The starting design is a 123-residue nanobody that sits against a largely helical surface of a Fis family transcriptional regulator from Pseudoalteromonas.

Target: MTKTEKRLDKVIRVALTQACELAKEHVHEFSWLTHTADLKKLPQSLKVSCYCKELPITAEQTQLISSLIIKELSAKDLTINVKAISFLKE

Starting nanobody: EVQLLESGGGEVQPGGSLRLSCAASGFTLDSDLMSWYRQAPGKQREWVSVITDTGATFYAESVKGRFTISRDNAKNTLYLQMSSLRAEDTAVYYCVRYNSDKSLDLHARDKYWGQGTLVTVKP

Modelled complex:
Amino acid sequence: MTKTEKRLDKVIRVALTQACELAKEHVHEFSWLTHTADLKKLPQSLKVSCYCKELPITAEQTQLISSLIIKELSAKDLTINVKAISFLKE
Amino acid sequence: EVQLLESGGGEVQPGGSLRLSCAASGFTLDSDLMSWYRQAPGKQREWVSVITDTGATFYAESVKGRFTISRDNAKNTLYLQMSSLRAEDTAVYYCVRYNSDKSLDLHARDKYWGQGTLVTVKP
Repeated sequence: MTKTEKRLDKVIRVALTQACELAKEHVHEFSWLTHTADLKKLPQSLKVSCYCKELPITAEQTQLISSLIIKELSAKDLTINVKAISFLKE
Repeated sequence: EVQLLESGGGEVQPGGSLRLSCAASGFTLDSDLMSWYRQAPGKQREWVSVITDTGATFYAESVKGRFTISRDNAKNTLYLQMSSLRAEDTAVYYCVRYNSDKSLDLHARDKYWGQGTLVTVKP
């Protein structure tokens, strides 16, 4: 990876780690998340998978988790399409 | 200096109501995610409610429909309106601030706690 790609990789990991910690504190059913990204094709390539202990979760819970992800990424000057955030049973 | 001062706790009968206040200084409430937590004797702190910087509100399942979080930006004060109180709501209630920033240092995430206000629901 280039220096720029290493920095983008760290930025994504930091933002999503912070979002994950907030989601765990605020939604009992949320367990953890993963992401995939082609660092050469950001922001469109960024996808986030949220793993939950039980599904379905409420629309309110989905909205909170998604807003935390979007907010933490935005604080690092990154965007994500809400449609790139998926919810799965762990 | 960031300060959070909770007030409004006290004793109440089951089914009663209380309103908790958290006066904030050193930051503006609408710039951050703000939460209420509680800790019952001998238990871990648990999340109760959150209000986001955009004003969206969310609740723990155990309090949904009974508690309402709100804020008054002019007074820089966070509120928790509690109704239909039960014995299991007895706890010290804390006002908590989360700050999001551009820092890449994970351990530097600012989480500020008030000193707490005691709510006792008589058995």

Every structure and binding outcome here is computed, not measured. Residues are numbered sequentially along each chain, not by an antibody convention.

The nanobody's CDR3 loop reaches target residues from V11 to H26 and from E72 to D77. CDR2 meets the target's H26, E60, L64 and K71, while framework residues touch its E25, H26 and E60. Each mutant is made from the best design so far, called the working design, and compared with it.

Q: Does L104Q, in CDR3, make the nanobody less sticky toward the target?

A: Yes, it is predicted to be less sticky. Leucine rests against target V11, V14 and K76, whereas the glutamine mutant cannot be placed reliably. A polar amide probably suits this greasy patch poorly.

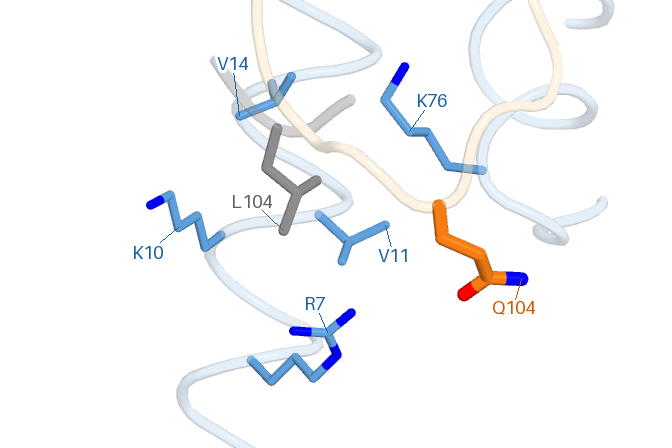
L104Q laid onto the earlier pose, with the old side chain gray, the new one orange, and target R7, K10, V11, V14 and K76 blue. Throughout, dashed lines are the polar contacts of just the one model drawn; only those that persist from model to model count as bonds in the text.

Q: What is the net effect of K111Y, in CDR3?

A: A predicted gain in binding, so this becomes the working design. A salt bridge to target E25 becomes a hydrogen bond. Binder Y98 also gains packing against target E72, while binder R109 loses its packing against target Q18, so the benefit may be partly indirect.

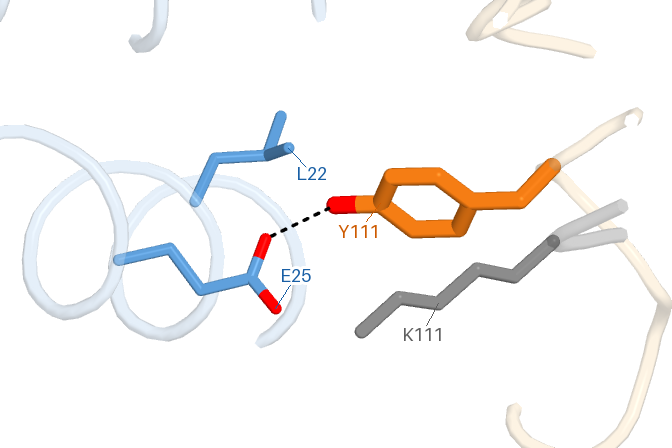
K111Y beside target L22 and E25.

Q: I'm considering ordering Y111R. Does it bind better or worse than the working design?

A: Worse, by prediction, so tyrosine stays. Its hydrogen bond to target E25 gives way to an uncertain binding arrangement. Arginine could in principle pair with glutamate, but positive charge does not seem to be what this position needs.

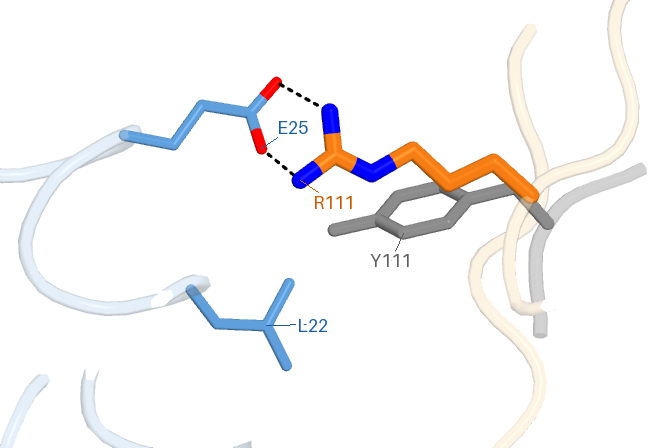
Y111R beside target L22 and E25.

Q: Claim: L104N, in CDR3, makes a better binder. Agree or disagree?

A: Disagree; modelled binding is worse. Leucine covers target K10, V11, V14 and K76 in the working design, and asparagine leaves no dependable fit. As with glutamine, the likely cost is lost hydrophobic packing.

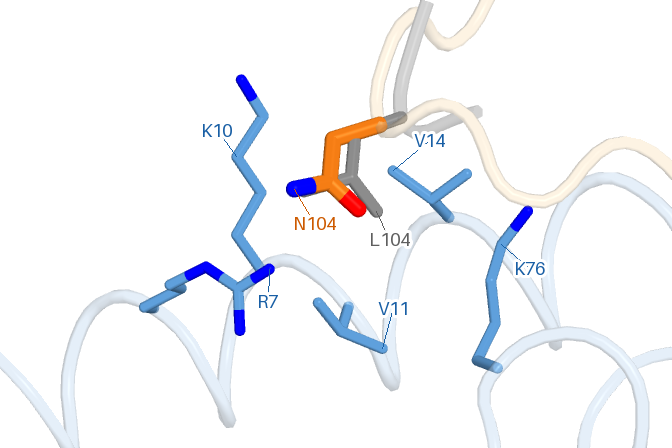
L104N with target R7, K10, V11, V14 and K76.

Q: Does Y59F, in CDR2, loosen the nanobody's hold?

A: No, the predicted hold is about the same, and the mutation is not kept. Tyrosine only grazes target E60 and phenylalanine makes no lasting contact, so the hydroxyl appears to matter little.

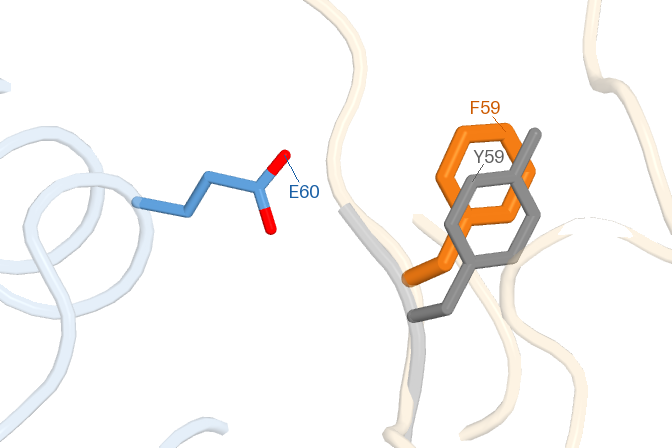
Y59F near target E60.

Q: What does L33E, in CDR1, do to binding overall?

A: It brings a large predicted loss. Leucine lies against target L68 and K71, and the mutant has no trustworthy placement. Although lysine offers a positive charge, this spot probably depends on nonpolar contact with its hydrocarbon stem and the neighboring leucine.

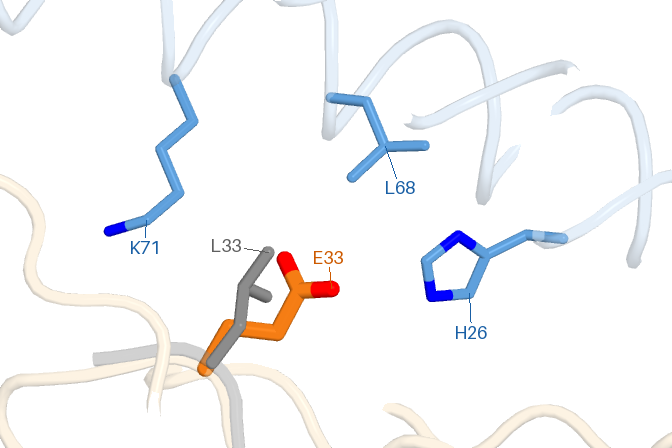
L33E laid onto the earlier pose, with target H26, L68 and K71.

Q: If I order V50Y, a CDR2 mutant, should I expect better or worse binding?

A: Expect far worse binding. Valine sits against target H26, but with tyrosine the complex is poorly defined. The much larger ring may not fit the available space.

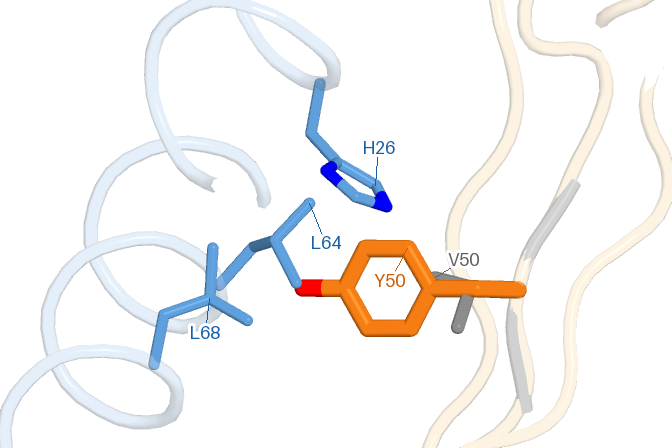
V50Y laid onto the earlier pose, with target H26, L64 and L68.

Q: Claim: S103E, in CDR3, improves on the working design. Do you agree?

A: No, computed binding is far worse. Serine 103 has a backbone hydrogen bond to target K76, and the mutant finds no convincing fit. Glutamate could make the same backbone bond, so the contacts do not explain the loss.

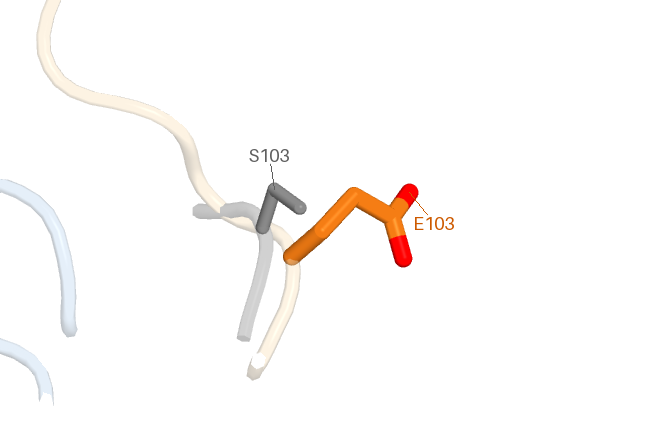
S103E, with no target residue close enough to be drawn.

Q: With K102Y, in CDR3, does the nanobody become less sticky?

A: Yes, far less in the prediction. Lysine forms a salt bridge with target D77, while the tyrosine mutant's placement is uncertain. Losing that charge pair is the likely cause, since a neutral ring cannot replace it.

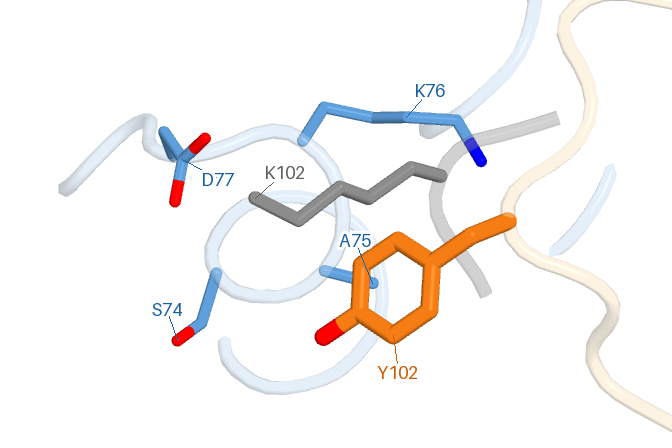
K102Y with target S74, A75, K76 and D77.

Q: What is the net result of T52F, in CDR2?

A: A large gain in predicted binding, and T52F joins K111Y in the working design. Threonine has no consistent contact, whereas phenylalanine settles against target L64, S67, L68 and K71. The ring seems to cover a largely nonpolar stretch of helix that threonine is too short to reach.

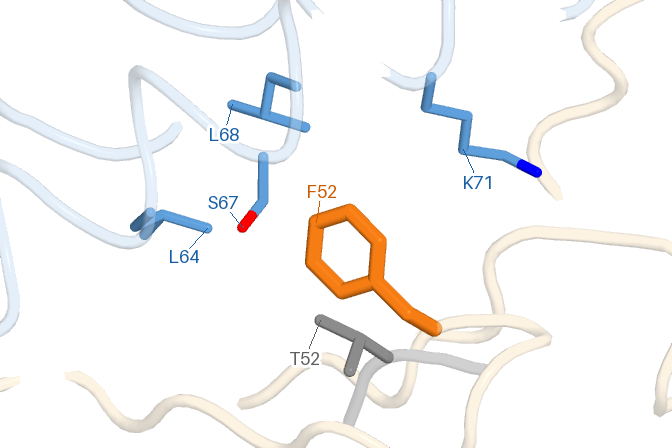
T52F with target L64, S67, L68 and K71.

Q: I'm weighing an order for F58I, also in CDR2. Is it better or worse?

A: Far worse; modelled binding drops sharply. Phenylalanine leans on target Q63 and L64, and isoleucine yields no reliable arrangement. Both are hydrophobic, which suggests that the ring's reach or flat shape matters.

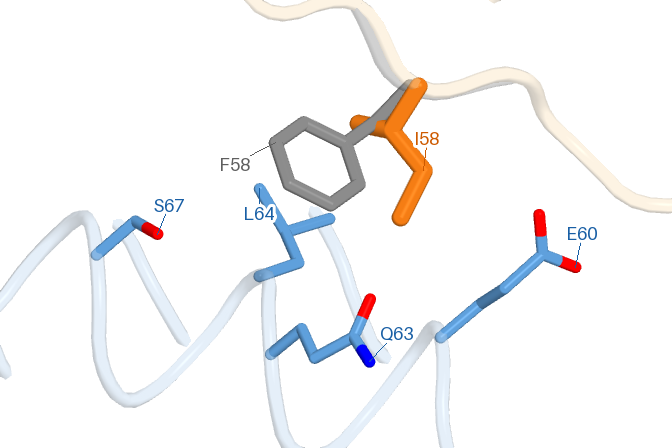
F58I laid onto the earlier pose, with target E60, Q63, L64 and S67.

Q: Claim: S100D, in CDR3, strengthens binding. Agree or disagree?

A: Disagree; it is predicted to weaken binding. Serine hydrogen-bonds to target E72, while aspartate puts a negative charge beside that glutamate and probably repels it. Binder S103 also loses its backbone hydrogen bond to target K76.

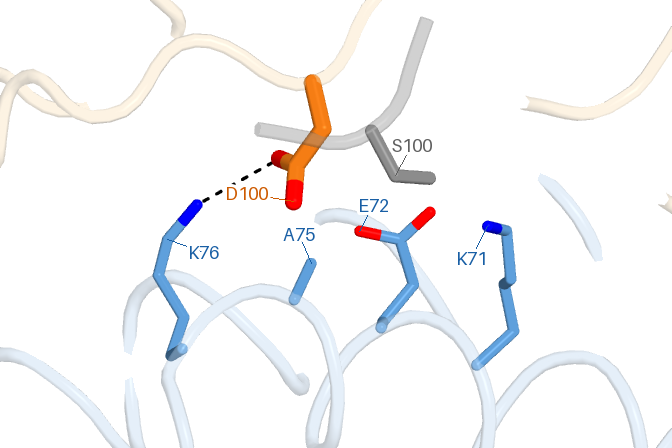
S100D with target K71, E72, A75 and K76.

Q: Does D101Q, next along CDR3, weaken the grip?

A: No, the predicted grip is stronger, and D101Q enters the working design. Both residues make a backbone hydrogen bond to target K76. Elsewhere, binder Y59 gains a backbone hydrogen bond to target E60, and binder S103 loses its own to target K76. Removing a negative charge from a loop that faces target E72 and D77 may help, though the contacts do not settle it.

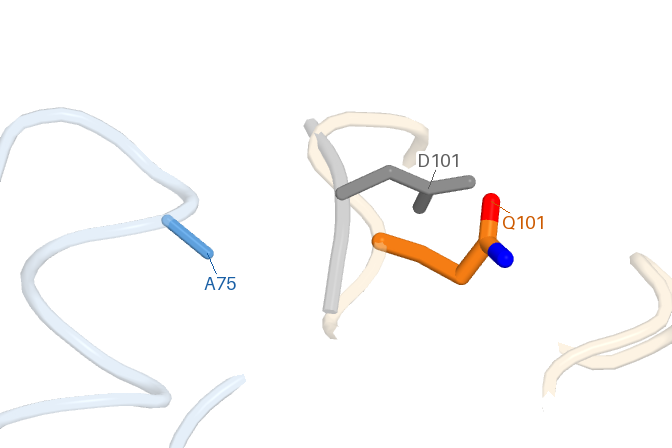
D101Q near target A75.

Q: On balance, how does F52E, in CDR2, affect binding?

A: It causes a large computed loss. The ring's packing across target L64, S67, L68 and K71 shrinks to a hydrogen bond with S67. Like threonine, glutamate apparently lacks the broad nonpolar face this site favors.

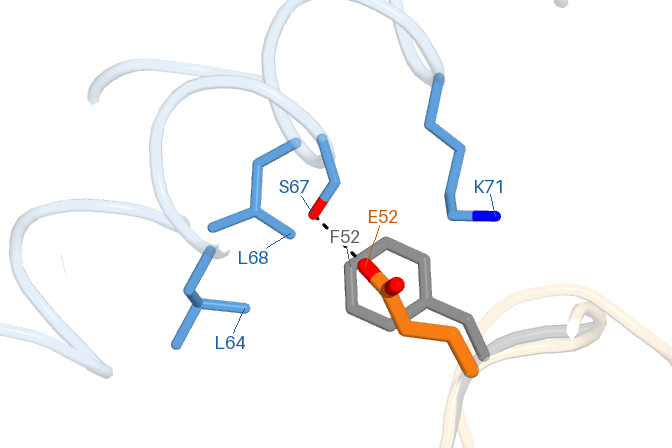
F52E with target L64, S67, L68 and K71.

Q: Before I order Y98L, in CDR3, does it bind better or worse?

A: Worse, according to the prediction. Tyrosine presses against target L22 and E72 and hydrogen-bonds to E72, while leucine merely brushes target L22 and H26, probably for lack of reach and a hydroxyl. Binder F52 also loses its packing against target K71, and binder Y59 its backbone bond to target E60.

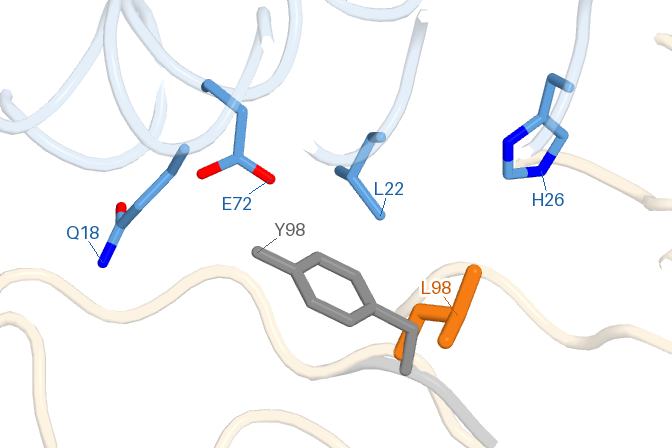
Y98L with target Q18, L22, H26 and E72.

Q: Claim: Y111L, in CDR3, beats the working design. Agree or disagree?

A: Disagree; its expected binding is worse. By now tyrosine only skims target L22, and leucine has no persistent contact, although binder K64 gains packing against target E60. These small changes leave the preference for tyrosine unexplained.

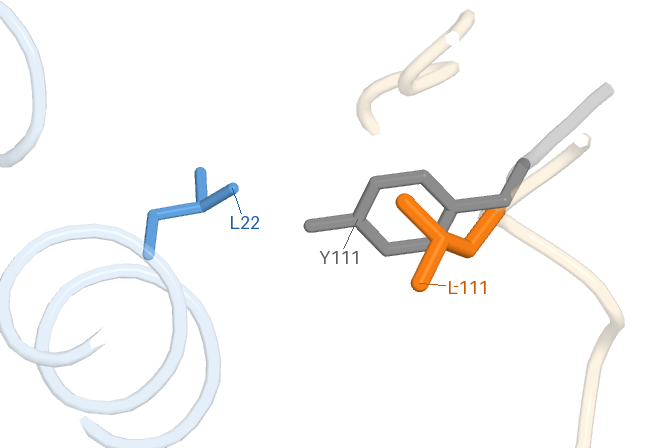
Y111L near target L22.

The best design overall is K111Y+T52F+D101Q, which has a confidently modelled interface and is predicted to bind far better than the start.

Final nanobody: EVQLLESGGGEVQPGGSLRLSCAASGFTLDSDLMSWYRQAPGKQREWVSVIFDTGATFYAESVKGRFTISRDNAKNTLYLQMSSLRAEDTAVYYCVRYNSQKSLDLHARDYYWGQGTLVTVKP

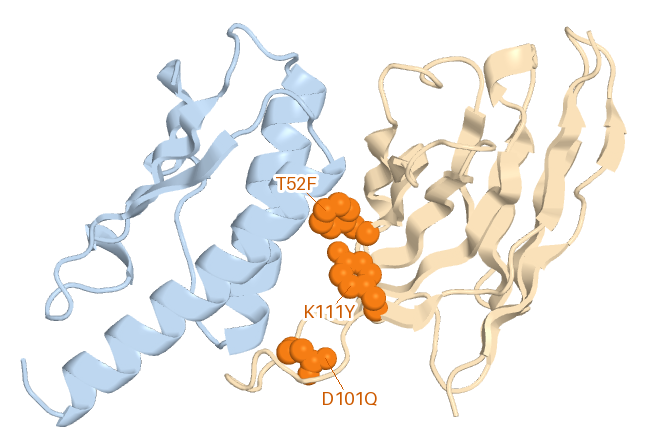
The final complex, with the target pale blue, the nanobody pale orange, and its changed side chains F52, Q101 and Y111 as orange spheres.

Against this target, the predictions favor well-fitted nonpolar side chains on the helices. Binder position 52 wants an aromatic ring over target L64, S67, L68 and K71, and position 58 wants one over target Q63 and L64. Leucine suits binder position 104, against target V11 and V14, and position 33, against target K71. A compact valine at binder position 50 suits target H26.

Around that packing, they favor matched polar partners: binder K102 with target D77, and binder Y98 and S100 with target E72. Binder Q101 and Y111 are also preferred, for less clear reasons. The changes to avoid in the binder are polar or charged residues at 33, 52 and 104, a bulky ring at 50, aliphatic replacements for the rings at 58, 98 and 111, losing the positive charge at 102, and acidic side chains at 100, 101 and 103.